Side-chain edits in a minibinder against a Flavobacteriales arsenate reductase

Target, arsenate reductase from Flavobacteriales: MILIYHDPNSIESIECLNILKKNKKKHKIVKYLENPPTENKLKKIVNKLDIRPYNLIKTEDSLWKEHYQEFVKNEGDFEDIEYIKVLTEFPQLIRTPIVVEGKKAVLCDPPEKVFSFINE

Starting binder, 68 residues: QSSAEIVRKYAAAQDSQSEGIFAVRRALGELASQLSPEDFARLREEVKEDLLEYLKEVRKEKAERKRQ

The site was a largely helical surface where the target's aromatic Y68, F71, F78 and F90 lay among acidic residues, including E70, D77, E79, E82 and E89. The binder met it with helices 2 and 3 and the loop leading into helix 2. Binder I21 and F22 of helix 2 rested on the aromatic rings, while K48, L51, L52 and L55 of helix 3 gathered around target F71. All structures and effects on binding described here were computed, and none was measured. Every edit was made to the binder, and each design was compared with the parent sequence, the best one up to that point.

Q17I lowered computed binding. In helix 2, binder Q17 had lain against target F78 and hydrogen-bonded through its backbone to target E82. The variant could not be placed reliably on the target, so its contacts offered no explanation. Isoleucine branches close to the backbone and may have fitted poorly at the start of the helix.

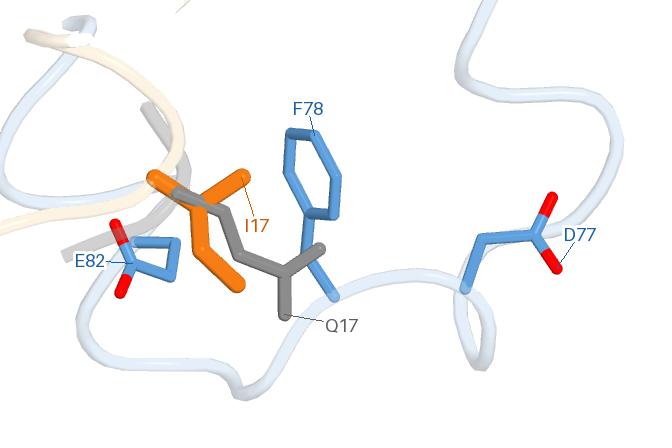
Q17I beside target D77, F78 and E82, with the old side chain in gray, the new one in orange and target residues in blue. Throughout, dashed lines are the polar contacts of just the one model drawn; the text goes by what most predictions agree on, which may be fewer bonds.

S18A with F40L left predicted affinity about the same, and neither was retained. In helix 2, alanine gave up the serine hydroxyl's hydrogen bonds to target E82 and the packing against target F78 and E82. Its backbone still bonded to E82 and now also to target Y68, which may have compensated. Binder position 40, in helix 3, made no lasting target contact as either residue.

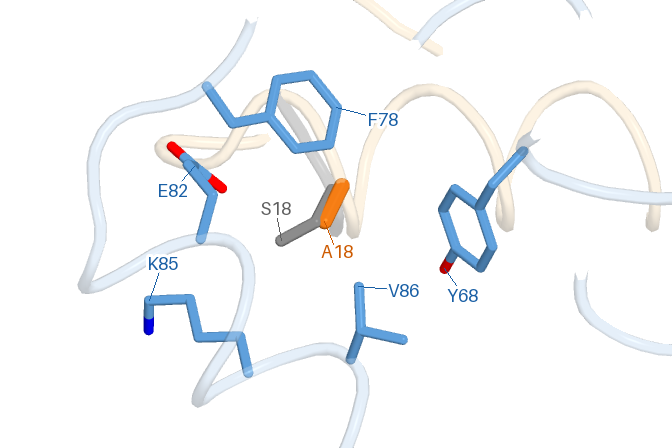
S18A with target Y68, F78, E82, K85 and V86.

The design carrying R25W and K62R scored above the parent sequence and replaced it. In helix 2, binder R25 had only leaned on target H67, whereas tryptophan also hydrogen-bonded to the H67 backbone and reached target F71. An indole suits such a spot, offering both a broad ring and an NH donor. In helix 3, the salt bridge from position 62 moved from target E82 to E79, and binder R44 gained a hydrogen bond to the backbone of target E66. The share owed to each edit was not separated.

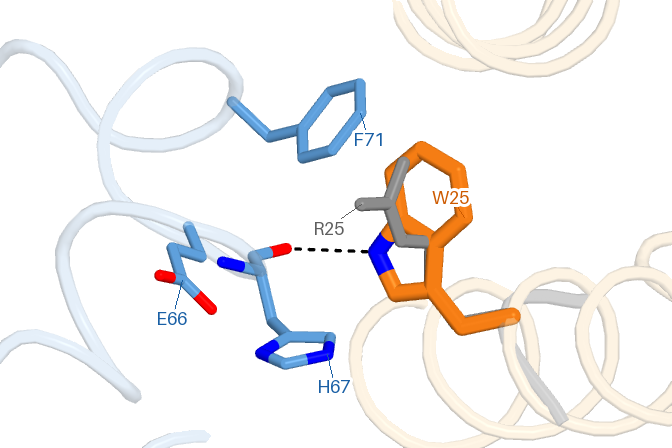
R25W with target E66, H67 and F71.

S18A alone scored about level with the new parent sequence and was set aside. Alanine kept the packing against target F78 and E82, and exchanged the side-chain hydrogen bond to E82 for a backbone bond to target Y68. The hydroxyl therefore appeared dispensable.

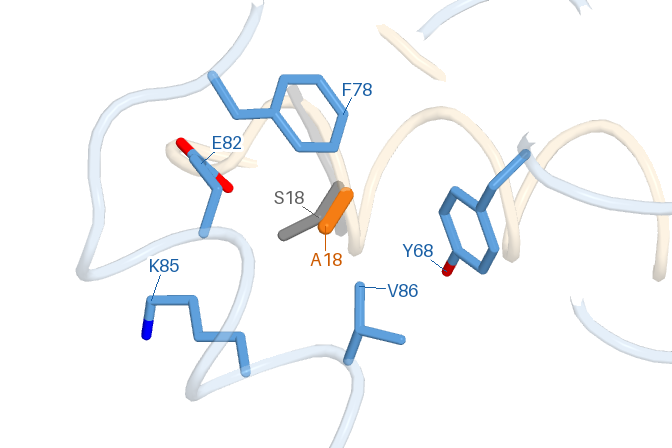
S18A among target Y68, F78, E82, K85 and V86.

With L52I and R62N, both in helix 3, computed binding went down. Isoleucine touched target F71 as leucine had, but the shorter, neutral asparagine lost the arginine's salt bridge to target E79. Binder S18 also slipped off target F78 and gained a backbone bond to target Y68. Removing a positive charge beside an acidic surface was a plausible cause, although the altered branching at position 52 could have contributed.

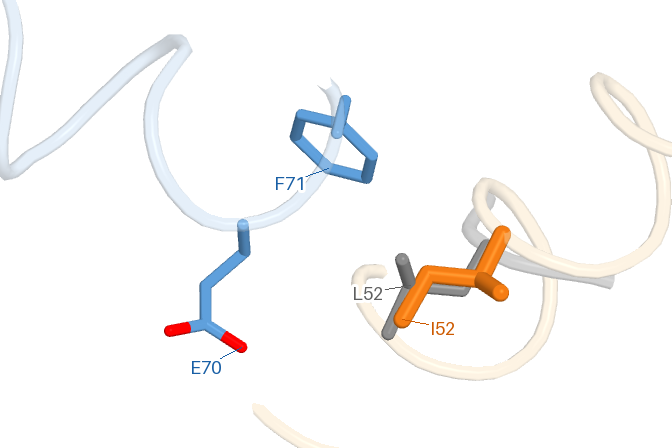
L52I beside target E70 and F71.

F22L with E53K increased predicted affinity, and both entered the parent sequence. In helix 2, leucine preserved the phenylalanine's contacts with target E89 and F90, and binder R26, a turn away, formed a new salt bridge to E89. The smaller side chain may have left room for that pairing. Position 53 in helix 3 had no stable target contact before or after, though its charge reversal could have suited the acidic site from a distance.

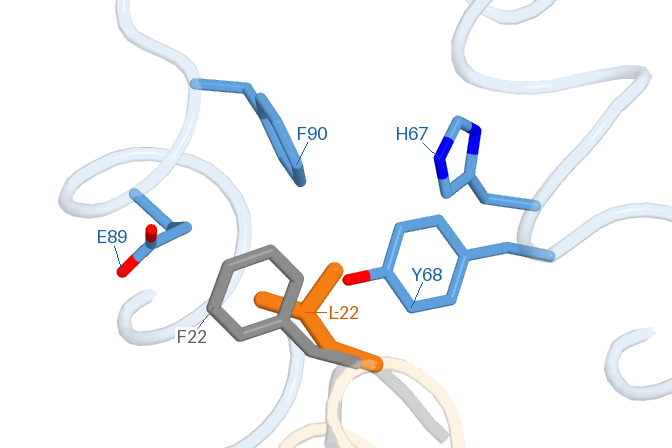
F22L with target H67, Y68, E89 and F90.

R59N was inferior by the score. From helix 3, the arginine had hydrogen-bonded to the backbones of target F71 and D77 while lying against D77. Asparagine only grazed D77, probably because it was too short to reach the same carbonyls. Binder S18 also lost its contact with target F78, while adding a bond to the backbone of target E82.

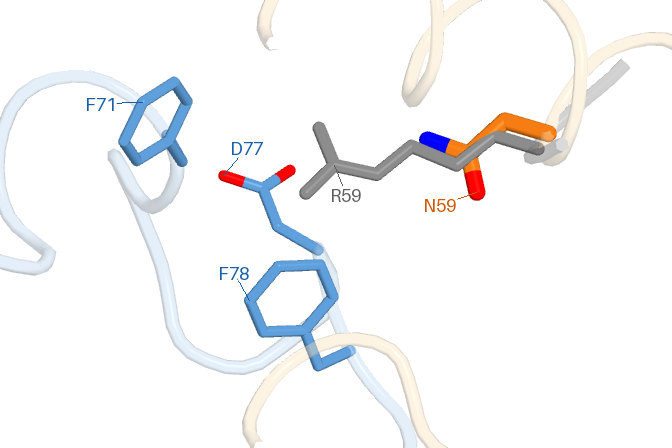
R59N with target F71, D77 and F78.

R26Q with K48R decreased predicted affinity. Neutral glutamine in helix 2 could not keep the salt bridge to target E89. In helix 3, arginine stayed against target E70 but lost the lysine's contact with target F71, and binder R44 no longer bonded to the backbone of target E66. Either the missing charge pair or the reduced packing could have accounted for the decline.

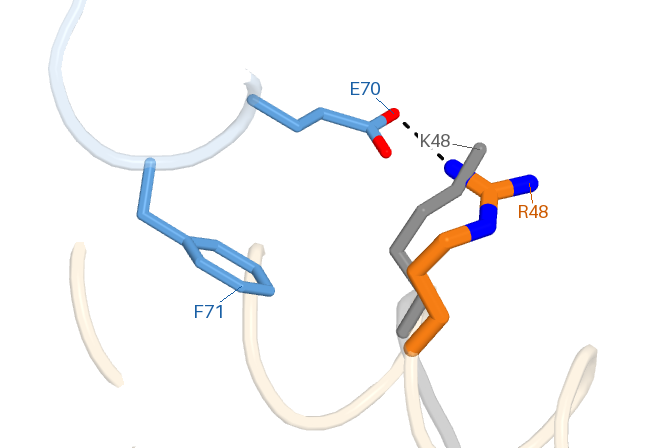
K48R beside target E70 and F71.

The combination of K48L and L51P scored far below the parent sequence. Both original residues had touched target F71, and K48 had also touched target E70. No dependable bound arrangement emerged for the variant. Proline lacks the backbone NH that a helix needs, so distortion of helix 3 was a likely reason, but its effect could not be distinguished from the loss of the lysine.

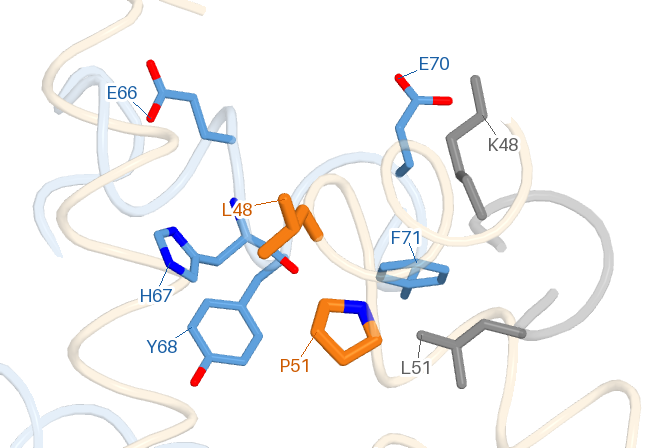
K48L and L51P laid onto the pose of the parent sequence, with target E66, H67, Y68, E70 and F71.

L22F made computed binding go down. The restored phenylalanine touched target F90 but no longer E89, and the salt bridge between binder R26 and target E89 disappeared. Because binder K53 remained, this reversal showed that leucine had a predicted benefit of its own, perhaps by letting R26 approach its partner.

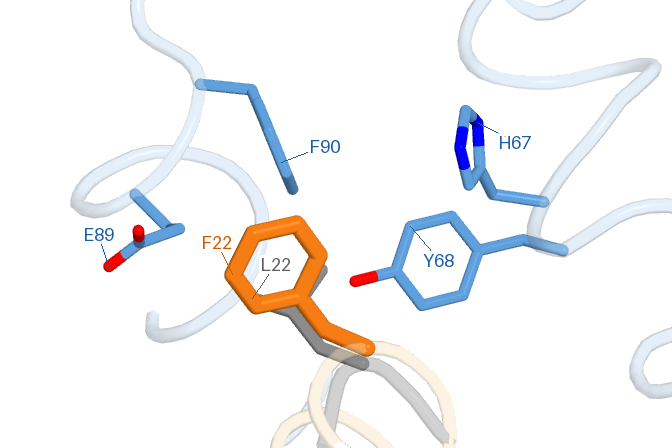
L22F with target H67, Y68, E89 and F90.

Predicted affinity decreased sharply with I21M. Methionine contacted the same target rings as isoleucine, Y68, F71 and F78, but the surroundings changed. Binder W25 and R44 lost their hydrogen bonds to the backbones of target H67 and E66, respectively, and binder E19 came near the like-charged target E39. The longer, more flexible side chain may have altered how helix 2 sat on the aromatic cluster.

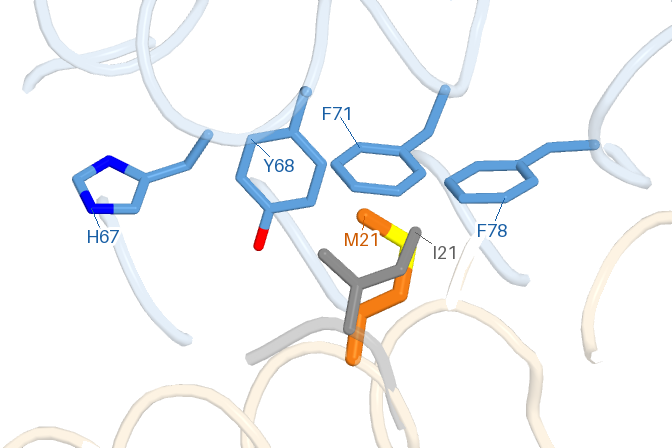
I21M among target H67, Y68, F71 and F78.

S16T with Q17E left computed binding essentially unchanged, so the parent sequence stood. In the loop, threonine kept the contact with target K85 and packed against target E82 in place of the serine's hydrogen bond. Glutamate at position 17 retained the glutamine's contact with target F78 and its backbone bond to E82, while bringing a negative charge to an acidic patch.

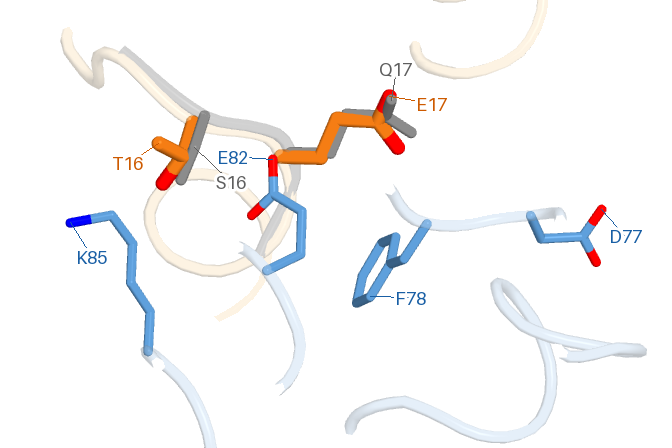
Q17E and S16T with target D77, F78, E82 and K85.

S16T alone was superior by the score and was carried forward. Threonine, with its extra methyl group, again rested on target E82 and K85. Binder Q17 now hydrogen-bonded to E82 and to the backbone of target D77. The side-chain bond from binder S18 shifted to the E82 backbone, and binder R59 lost its bond to the D77 backbone. Comparison with the preceding design suggested that Q17E had cancelled the benefit, plausibly because a carboxylate cannot donate hydrogen bonds as an amide does.

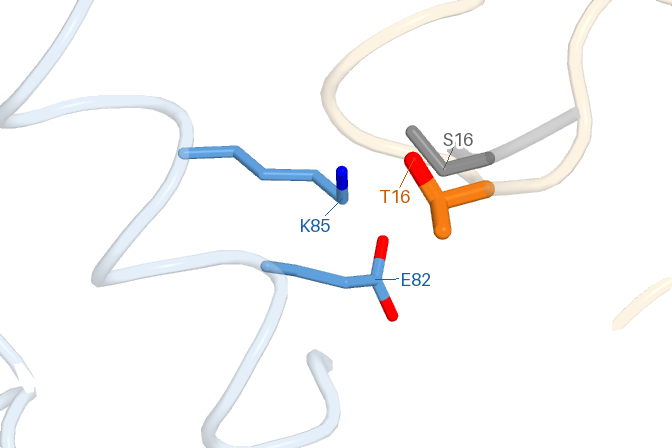
S16T beside target E82 and K85.

K48G with L52I sent computed binding steeply down. The lysine had formed a salt bridge with target E70 and, like binder L52, had lain against target F71. The variant's position on the target was too uncertain to assign contacts. Glycine removes the side chain and tends to loosen a helix, which could explain the fall, though L52I may have added to it.

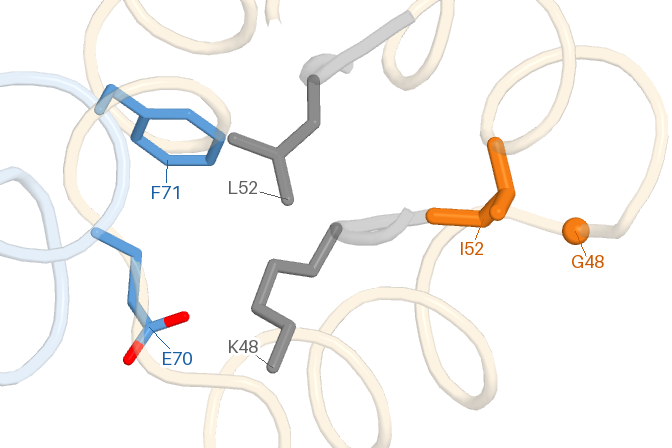
K48G and L52I laid onto the pose of the parent sequence, with target E70 and F71.

R59W was far inferior by the score. Tryptophan bonded to the backbone of target D77 and touched target F78, but gave up the arginine's bond to the backbone of target F71 and its packing against D77. Binder Q17 lost its side-chain bonds to target D77 and E82, and binder S18 left F78 while regaining a bond to E82. The bulky ring probably crowded the start of helix 2, and the loss of positive charge may also have mattered.

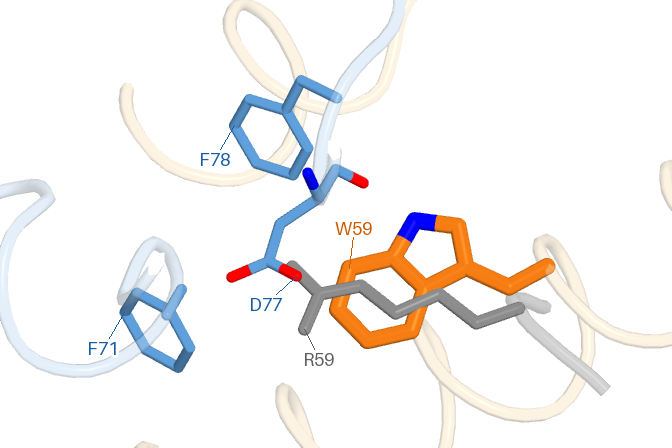
R59W with target F71, D77 and F78.

S18L scored below the parent sequence. Leucine reached further than serine, adding target Y68, Y83 and V86 to its contacts, but it had no hydroxyl to bond to the backbone of target E82. Binder I21 lost contact with Y68, binder E19 stopped packing against target K85, and binder Q17 lost its bond to target D77. Since alanine had been tolerated, excess bulk was a likelier cause than the missing hydroxyl.

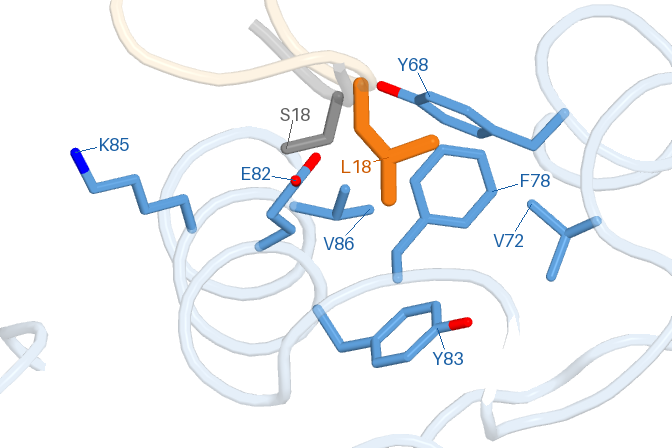
S18L among target Y68, V72, F78, E82, Y83, K85 and V86.

R42K made no appreciable difference to predicted affinity and was not kept. Neither side chain at this helix 3 position engaged the target consistently, and the charge was preserved.

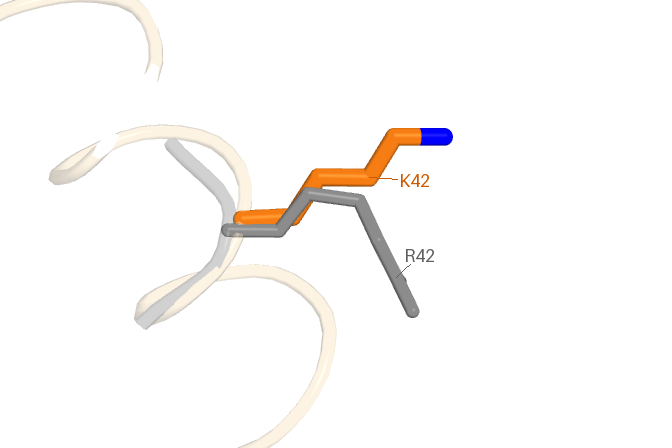
R42K, with no target residue near enough to be drawn.

The best design overall carried S16T, F22L, R25W, E53K and K62R. It scored far above the starting binder, and its interface was predicted with confidence.

Final binder: QSSAEIVRKYAAAQDTQSEGILAVWRALGELASQLSPEDFARLREEVKEDLLKYLKEVRKERAERKRQ

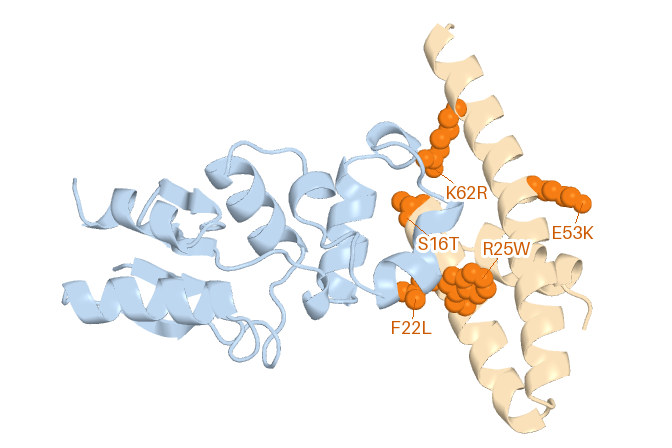
The final complex, with the target in pale blue, the binder in pale orange and the side chains that differ from the start as orange spheres.

Taken together, the predictions favored closely fitted hydrophobic side chains on the target's aromatic residues. Binder I21 sat among target Y68, F71 and F78, and leucine was preferred to phenylalanine at binder position 22, beside target F90. Binder W25, L51, L52 and L55 surrounded target F71, although their individual contributions were not isolated. Near target E82, the preferred binder residues were threonine at 16, glutamine as a hydrogen-bond donor at 17, and a small serine or alanine at 18.

Around that core, the predictions favored long, positively charged side chains facing the target's acids and backbone carbonyls. In the final model, binder R26, K48, R62 and K66 paired with target E89, E70, E82 and E79, respectively, while binder R44 and R59 bonded to the backbones of target E66 and F71. Binder E19 supplied the reverse pairing with target K85. The changes to avoid in the binder were methionine at 21, isoleucine or glutamate at 17, bulk at 18, and a short amide or large ring at 59. Paired edits also argued, less directly, against removing the charges at 26 and 62 and against placing glycine or proline in the contact face of helix 3.